A lysine on a helix of the target, a transposase, sat among acidic side chains from the antibody Fv examined here. More lysines lay nearby, and the site continued across a β-strand and its neighbouring loops. All structures and binding outcomes below came from computation, and none was measured.

Target sequence: MRLTDLLQLIDDLNLNTSFYLKIVGKTMPWGKLTLAGEKCLLYPGQKALTKKKIVKLVGKMHGRGIPLIAVVAEKEYPLFGLQIVEGECKAILL

Starting Fv: VH: EVQLVQSGAEVKKPGSSVKVSCKASGYTFTDYNISWVRQAPGQGLEWMGEIDIEDDLNYYAQKFQGRVTITADESTSTAYMELSSLRSEDTAVYYCARTEGPDSPLDYWGQGTLVTVSS VL: NFMLTQPHSVSESPGKTVTISCTRSSGSIGSRNVQWYQQRPGSAPTTVIYRNNKRPSGVPDRFSGSIDSSSNSASLTISGLKTEDEADYYCQSLDDNTASLVFGGGTKLTVL

The two are predicted to dock like this:
């Protein structure tokens, strides 16, 4: 999944939607975004990023179609899609 | 008067880590990014990474990704650069520098911190 | 992913003019701002030119910067050379593909 794919998938979500990472069966708040080389690295954190924050960060990253990679315990995991949790204002990257 | 004051010189063994601090004063800390640049003895400038403090967005050079961590503490107006798994070729002067963003100049520089990696 | 190539060294007499080149290997030199830094021995770098051709406050007007799209290069020009200009000079630009800062290899300016 690429950064541009994520932007399309979240376009109609509420700005307050909170984002999570589901890696090896464990759901964690998505807390930090990092650009390293031609990769967009997603780290878990204490507080889930909102759509509003993600859109701001992407504007600073020049809008490139770079791959999204989760980093958990220093291991990289590709991300394949988005699950919207209806009624909870939450979305999960998996 | 804008100032960036870095922590003192360090001598490290291979395989260890170093954390260099960069204390900012004379401006609103969260309004600017902090970039980290190193210079090996007799060599040129090498960019390591940057933090957008306002938005907690990191940029890392691919060469250092996985070994470098750049953080900031707003309460102390201090940025940090931690480099892990040190090797002899990491011997360098490490600079922090302030910038408005990636397409802007590094307008104020710290004094530099010499990190020596030797057994 | 591009490189910025500078001459290793240049020298000139006091009162003369020197030009230091900075050639971009791929993509246009004009696509992103070019910055120039001066570093005297034992000191941190300082900005002498930003946004291709702007001088920070306190930098003498004998320092100038330019862009030449035909040679895909930037230039730092120092006129009326003084012995205090003896330093290393670095150009720098942003690589959009990696969001990384790229420095030139540096140029040692000697004032004879």
């Amino acid at each position: 999944m690429r950064l541009t794919d994520l932007l399309q998938l979240i376009d109609d979500l509420n700005l307050n939607t909170s984002f999570y990472l589901k890696i090896v069966g464990k759901t964690m708040p998505w807390g930090k975004l990092t650009l390293a080389g031609e990769k967009c690295l997603l780290y878990p954190g204490q507080k889930a990023l909102t759509k509003k924050k993600i859109v701001k960060l992407v504007g600073k990253m020049h809008g490139r179609g770079i791959p999204l990679i989760a980093v958990v315990a220093e291991k990289e995991y590709p991300l394949f899609g988005l699950q919207i949790v209806e009624g909870e204002c939450k979305a999960i990257l998996l | 008067e804008v100032q960036l004051v870095q922590s003192g010189a360090e001598v490290k063994k291979p395989g260890s880590s170093v954390k260099v601090s960069c204390k900012a004063s004379g401006y609103t800390f969260t309004d600017y990014n902090i970039s980290w640049v190193r210079q090996a003895p007799g060599q040129g400038l090498e960019w390591m990474g940057e933090i957008d403090i306002e938005d907690d967005l990191n940029y890392y050079a691919q060469k250092f990704q996985g070994r470098v961590t750049i953080t900031a503490d707003e309460s102390t107006s201090t940025a940090y650069m931690e480099l892990s798994s040190l090797r002899s070729e990491d011997t360098a002067v490490y600079y922090c520098a302030r910038t408005e963003g990636p397409d802007s100049p590094l307008d104020y520089w710290g004094q530099g911190t010499l990190v020596t990696v030797s057994s | 992913n591009f490189m910025l190539t500078q001459p290793h060294s240049v020298s000139e007499s006091p009162g003369k003019t020197v030009t230091i080149s900075c050639t971009r290997s791929s993509g246009s030199i004009g696509s992103r701002n070019v910055q120039w830094y001066q570093q005297r021995p034992g000191s941190a770098p300082t900005t002498v030119i930003y946004r291709n051709n702007k001088r920070p406050s306190g930098v003498p007007d004998r320092f100038s910067g330019s862009i030449d799209s035909s040679s895909n290069s930037a230039s730092l020009t120092i006129s009326g050379l003084k012995t205090e200009d003896e330093a290393d000079y670095y150009c720098q630009s942003l690589d959009d593909n990696t969001a990384s800062l790229v420095f030139g290899g540096g140029t040692k300016l000697t004032v004879l």

Numbering runs sequentially along each chain rather than by an antibody scheme. Binder residues are marked VH or VL, and unmarked residues belong to the target.

That lysine was K60. In the starting model, CDR-H2 formed salt bridges with it and with K53, K56 and K32, while VH N58 and VH Y60 paired their backbones with that of L35 on the strand. The VL loops reached G37 and H62. Each variant was made from, and compared with, the parent sequence, meaning the best design up to that point.

## Variant 1: VH N58G

Predicted affinity fell with VH N58G. In the parent sequence, this CDR-H2 asparagine hydrogen-bonded to K32, rested against K32 and T34, and paired its backbone with L35. The variant could not be placed reliably on the target. Glycine has no side chain and makes the backbone more flexible, so it may have both removed contacts and loosened the pairing.

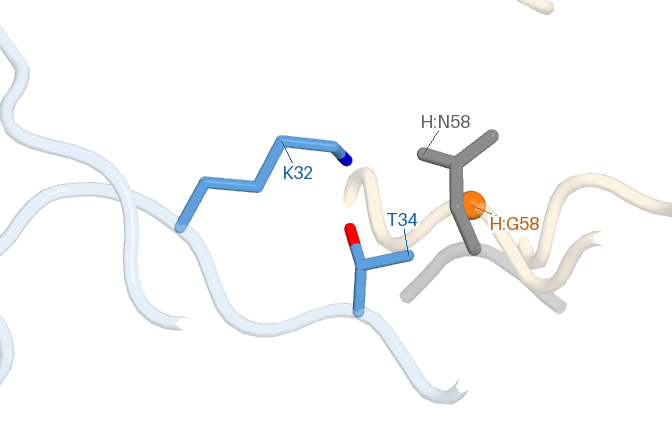
VH N58G laid onto the parent pose near K32 and T34, with the old side chain in gray, the new residue in orange and the target in blue. In every panel, a dashed line is a polar contact in that particular model; the text goes by what most predictions agree on, which may be fewer bonds.

## Variant 2: VH L57D and VL T98H

Together, VH L57D and VL T98H were predicted to be deleterious. The CDR-H2 leucine had nestled against L33 and the target's own L57, while the CDR-L3 threonine lay against G37. No dependable binding geometry emerged. Burying a carboxylate among leucines is generally costly, but the histidine could also have contributed.

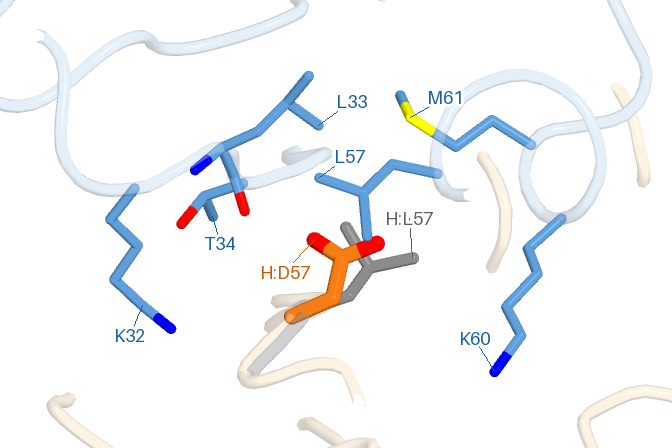
VH L57D overlaid on the parent pose, near target residues including L33, L57 and M61.

## Variant 3: VH E54Q and VH N58Y

The variant carrying VH E54Q and VH N58Y was less likely to bind, by the model. Glutamine removed the charge behind a salt bridge to K56, and tyrosine put a large ring where a small amide had bonded to K32. Either could have mattered, and the modelled complex was too uncertain to say more.

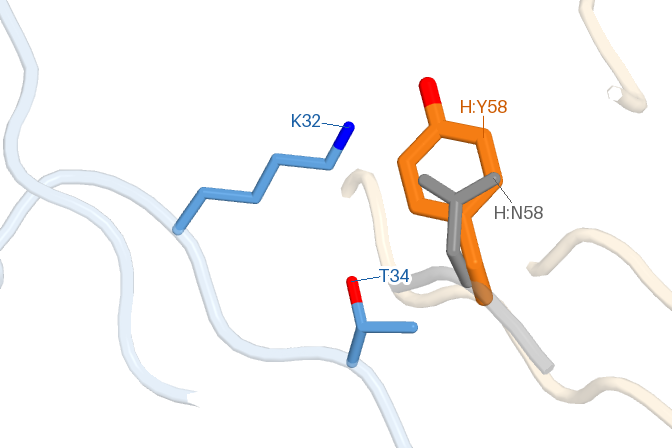
VH N58Y beside target K32 and T34.

## Variant 4: VH D56S and VL R32H

Combining VH D56S with VL R32H was predicted to diminish binding. VH D56 had held target K32 through a salt bridge and a backbone hydrogen bond, and VL R32 in CDR-L1 had hydrogen-bonded to H62. The new contacts were unresolved. Serine cannot form a salt bridge and histidine lacks arginine's reach, so both parts of the site may have suffered.

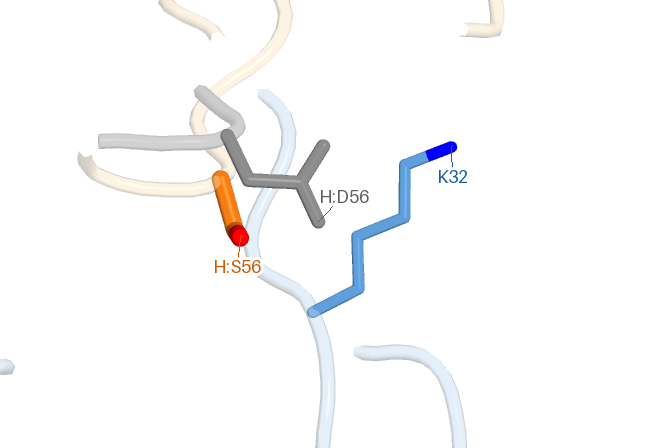
VH D56S next to target K32.

## Variant 5: VL T98Y

On its own, VL T98Y was predicted to be harmful. The threonine had rested on G37, where the lack of a side chain allows a close approach to the target backbone. A bulky ring may fit poorly at such short range, although the model gave no trustworthy arrangement in which to check this.

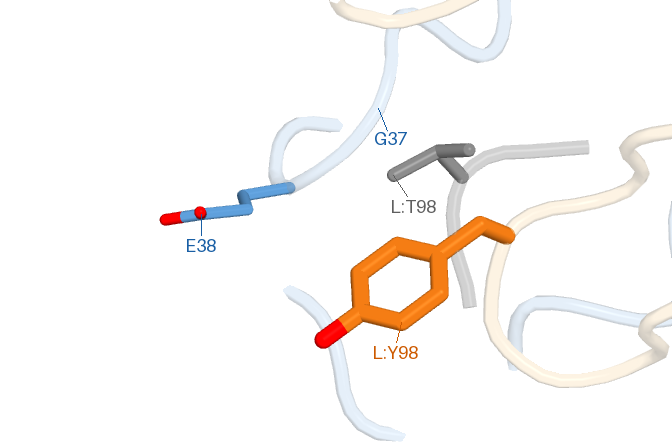
VL T98Y with target G37 and E38.

## Variant 6: VH D55P and VH D56M

VH D55P and VH D56M together lowered predicted affinity. VH D55 had formed salt bridges with K53, K56 and K60 and lain against the helix, while VH D56 paired with K32. The variant's position on the target was left in doubt. These edits stripped negative charge from a loop facing lysines, and proline may also have distorted that loop.

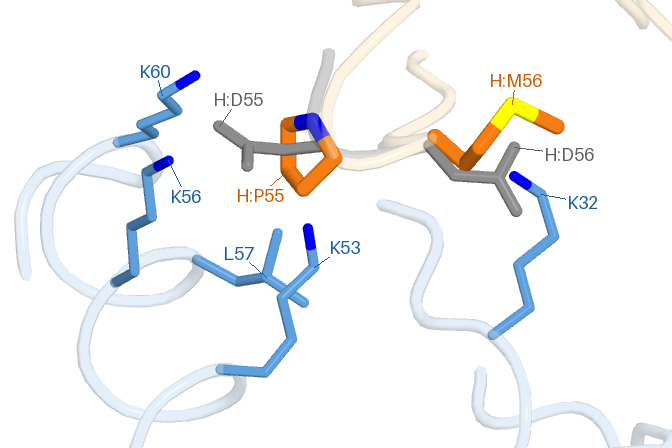
VH D55P and VH D56M superimposed on the parent pose, with target K32, K53, K56, L57 and K60.

## Variant 7: VL A99V

By the model, VL A99V made the Fv less likely to bind. The CDR-L3 alanine had only grazed L35, and no reliable complex was obtained with valine. So faint a contact did not explain the result, though a branched, nonpolar side chain may be a poor match for the nearby target loop.

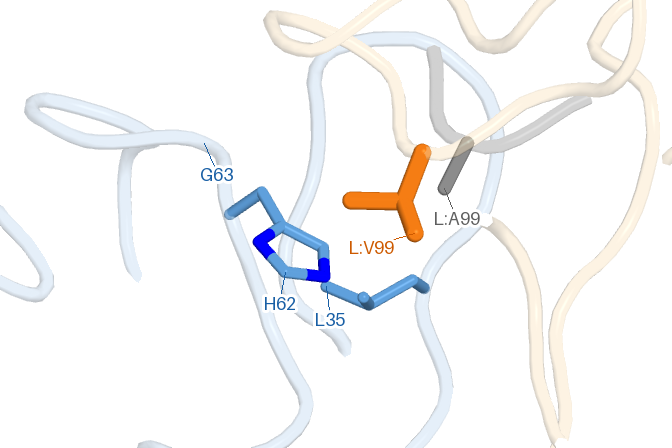
VL A99V near target L35, H62 and G63.

## Variant 8: VH D55T

The single edit VH D55T was predicted to be deleterious. Threonine is polar but neutral, so it could not replace the aspartate's salt bridges to K53, K56 and K60. Its own contacts remained uncertain. Because nothing else changed, this variant pointed to a preference for aspartate here, most plausibly for its charge.

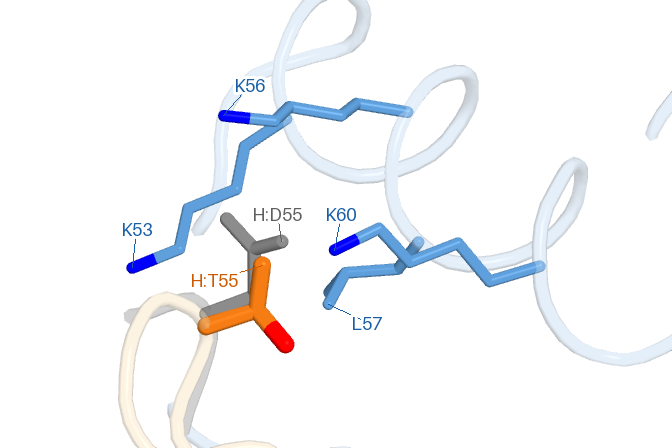
VH D55T with target K53, K56, L57 and K60.

## Variant 9: VH L57F and VH N58L

Predicted affinity dropped when VH L57F was paired with VH N58L. Phenylalanine kept the hydrophobic character suited to target L33 and L57 but added a rigid ring, while leucine gave up the amide that had bonded to K32. With no convincing docked structure, crowding and lost polarity both remained possible causes.

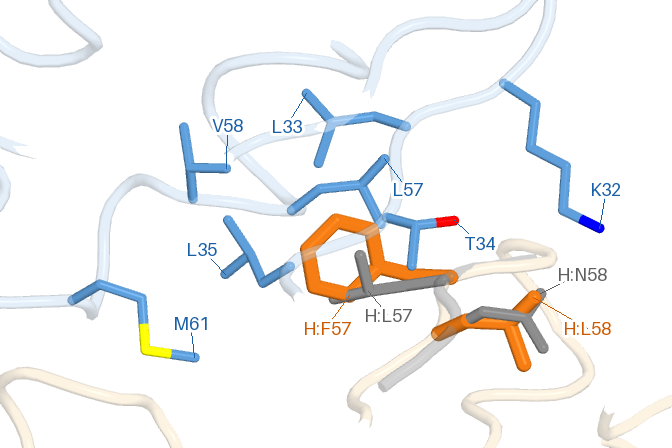
VH L57F and VH N58L among target residues including K32, L33, T34 and L57.

## Variant 10: VH L57R and VL D96E

VH L57R with VL D96E was predicted to be harmful. Arginine brought a positive charge to a position that had touched target L33 and L57, on a surface already rich in lysines. VL D96 in CDR-L3 had merely brushed H62. That made the arginine the likelier cause, but the edits were not separated and the new geometry was unreliable.

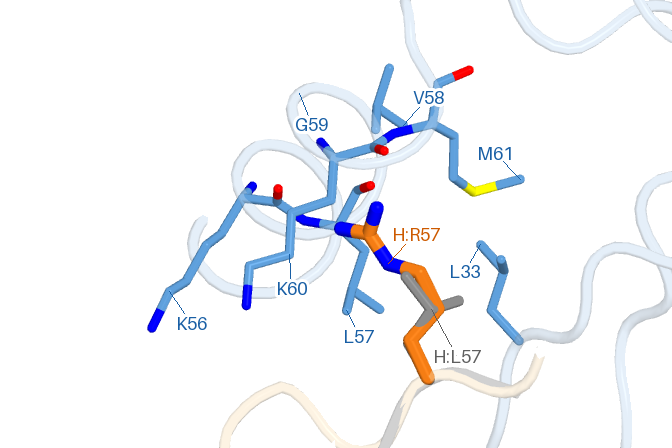
VH L57R laid onto the parent pose, with target L33 and the stretch from K56 to M61.

## Variant 11: VH N58L

Taken alone, VH N58L was predicted to diminish binding. Leucine is close to asparagine in size, but its side chain cannot hydrogen-bond to K32. The model found no clear way to seat this variant. Read alongside the glycine result, it suggested that this position depended on the amide's polarity and that filling the space was not enough.

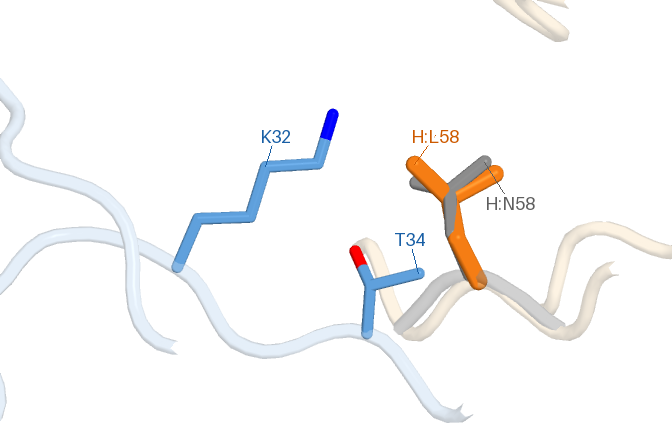
VH N58L alongside target K32 and T34.

## Variant 12: VH L57V

With VH L57V, predicted affinity fell. Valine is hydrophobic like leucine, but it is shorter and branches closer to the backbone, so it may not have reached target L33 and L57. The complex was too poorly defined to confirm this. Length and shape appeared to matter here as well as hydrophobicity.

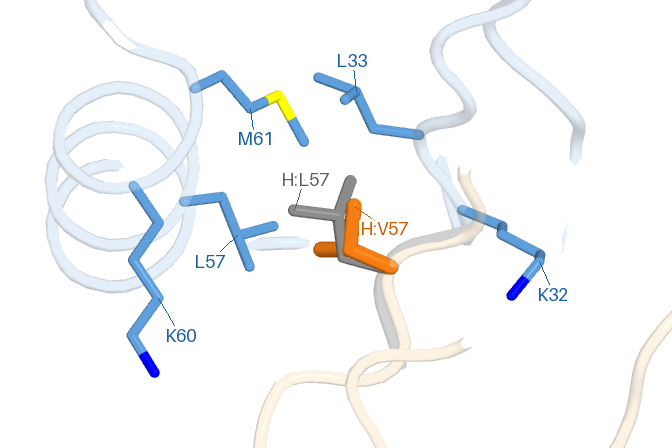
VH L57V with target K32, L33, L57, K60 and M61.

## Variant 13: VH N58K and VH Y59V

The pair VH N58K and VH Y59V left the Fv less likely to bind, according to the model. Lysine replaced a hydrogen-bonding partner of K32 with a like charge. Valine removed a CDR-H2 tyrosine that had leaned on L35 and bonded to the K60 backbone. Either could have been costly, but no credible binding mode was available to inspect. The starting design remained the parent sequence.

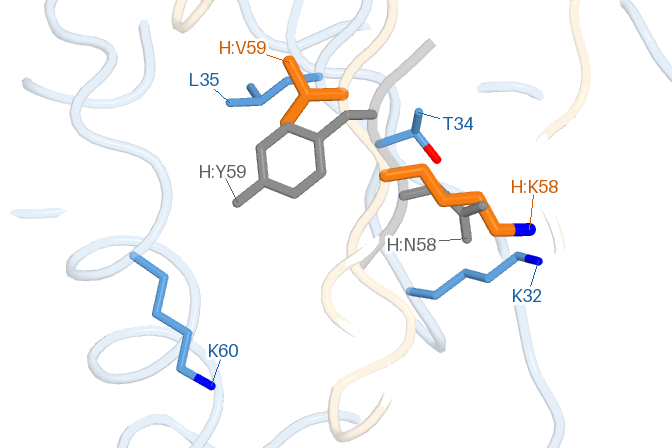
VH N58K and VH Y59V near target K32, T34, L35 and K60.

## Variant 14: VL N97R and VL A99N

Predicted affinity rose sharply with VL N97R and VL A99N. Previously these CDR-L3 positions had hardly engaged the target, with VL N97 skimming G37 and E38 and VL A99 just reaching L35. Now the arginine formed a salt bridge with E38, and the new asparagine lay against L35 and hydrogen-bonded to the backbone of H62 and G63. VH P102 and VL R32 also settled against H62.

A long, positive side chain suits a glutamate, and an amide can satisfy exposed backbone groups, which the valine in variant 7 could not. Neither edit was tested alone, so the credit belonged to the pair. Both were carried forward into the new parent sequence.

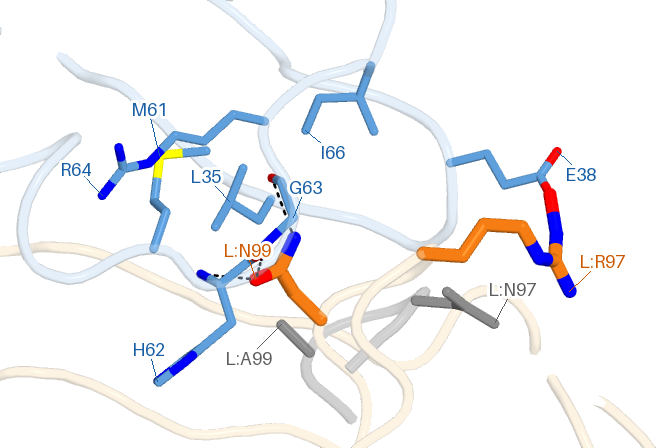
VL N97R and VL A99N among target residues including L35, E38, H62 and G63.

## Variant 15: VH N58T and VL T98F

Against the new parent sequence, VH N58T with VL T98F was predicted to be deleterious. Threonine kept the backbone pairing with L35 but hydrogen-bonded to T34 in place of K32. Phenylalanine covered E38 as well as G37, and VH Q62 came to rest on G37. The added contact did not yield a better design. Loss of the K32 bond would fit the other VH N58 edits, while a poorly tolerated ring would fit VL T98Y.

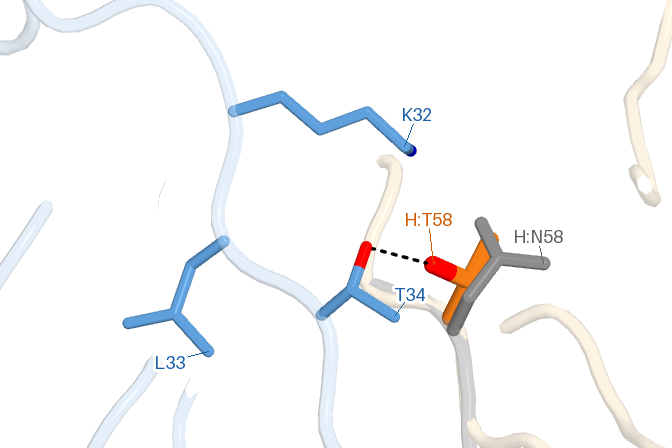
VH N58T beside target K32, L33 and T34.

## Variant 16: VH D52E and VH Y59F

VH D52E and VH Y59F were jointly predicted to diminish binding. The longer glutamate in CDR-H2 still lay against K60 and kept the salt bridge. Phenylalanine still touched L35 but, lacking a hydroxyl, lost the hydrogen bond to the K60 backbone. VH D55 also stopped pressing against K60. The missing hydroxyl offered the simplest explanation, although the longer acid may have disturbed the fit around that lysine.

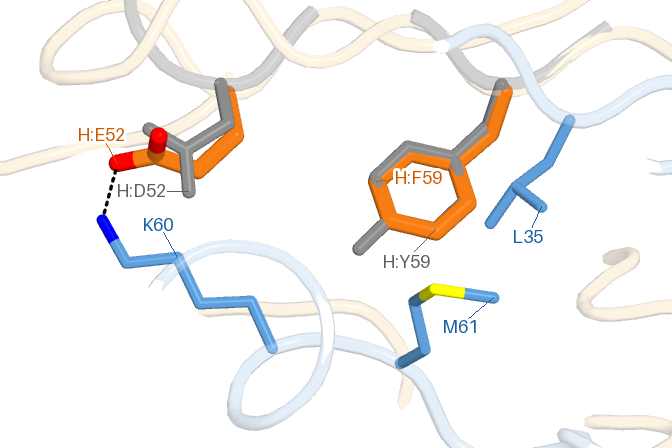
VH D52E and VH Y59F with target L35, K60 and M61.

## Variant 17: VH D55S and VH Y59H

Predicted affinity fell steeply with VH D55S and VH Y59H. Serine touched only K60, giving up the aspartate's salt bridges and its backbone hydrogen bond with K53. Histidine stayed against L35 but no longer bonded to the K60 backbone.

Although VH E54 gained contact with K56, CDR-L3 lost the hydrogen bonds from VL D96 to G63 and from VL N99 to H62 and G63. This suggested that loosening the hold on the helix could unsettle the VL side as well. The parent sequence was still variant 14.

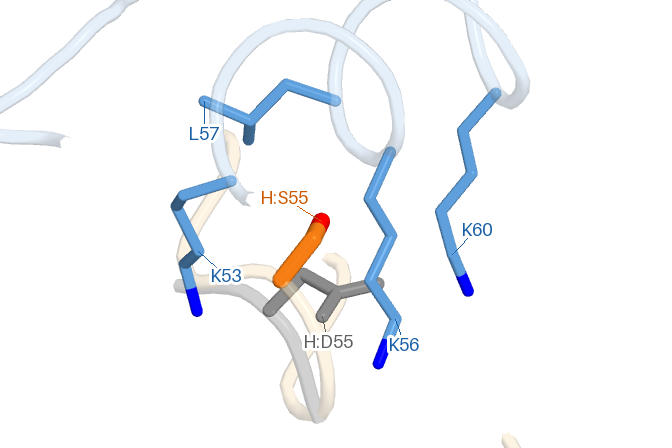
VH D55S facing target K53, K56, L57 and K60.

## Variant 18: VH P102L

VH P102L was predicted to boost binding. Both proline and leucine at this CDR-H3 position lay against H62, and after the edit VL D96 did so too. Leucine's longer, more adaptable side chain may have fitted the histidine ring better, or removing proline may have let the loop relax. The edit was kept.

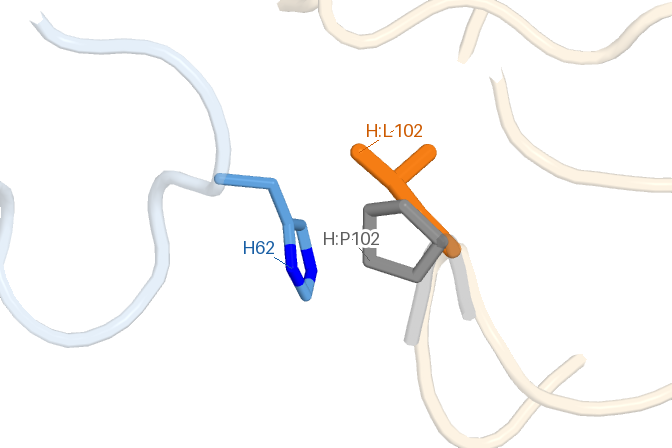
VH P102L next to target H62.

## What the predictions favored

The best design overall was variant 18, which combined VL N97R, VL A99N and VH P102L. It was predicted to bind far better than the start, with moderate confidence in the modelled interface.

Final Fv: VH: EVQLVQSGAEVKKPGSSVKVSCKASGYTFTDYNISWVRQAPGQGLEWMGEIDIEDDLNYYAQKFQGRVTITADESTSTAYMELSSLRSEDTAVYYCARTEGLDSPLDYWGQGTLVTVSS VL: NFMLTQPHSVSESPGKTVTISCTRSSGSIGSRNVQWYQQRPGSAPTTVIYRNNKRPSGVPDRFSGSIDSSSNSASLTISGLKTEDEADYYCQSLDDRTNSLVFGGGTKLTVL

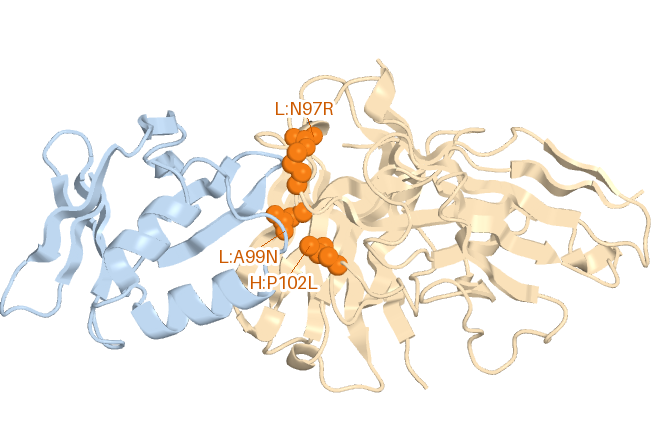
The whole final complex, with the target in pale blue, the binder in pale orange and the side chains that differ from the start as orange spheres.

The predictions favored an acidic CDR-H2 facing the target's lysines. VH D55 sat among K53, K56 and K60, supported by VH D52 and VH E54, while VH D56 paired with K32. Along the strand, they favored leucine at VH 57 against target L33 and L57, asparagine at VH 58 for K32, and backbone pairing with L35 through VH N58 and VH Y60. Tyrosine at VH 59 linked L35 to the K60 backbone, though it was only ever changed alongside other edits.

On the target's loops, the favored arrangement combined arginine at VL 97 opposite E38 with asparagine at VL 99 for the backbone of H62 and G63. A compact threonine at VL 98 suited G37, and leucine at VH 102 joined VL R32, VL L94 and VL D96 around H62.

The clearest things to avoid, each predicted to be harmful on its own, were a neutral threonine at VH 55, a shorter valine at VH 57, glycine or leucine at VH 58, a bulky tyrosine at VL 98 and a nonpolar valine at VL 99. Paired edits also argued, less directly, against placing a charge at VH 57, removing other CDR-H2 acids or giving up the hydroxyl of VH Y59.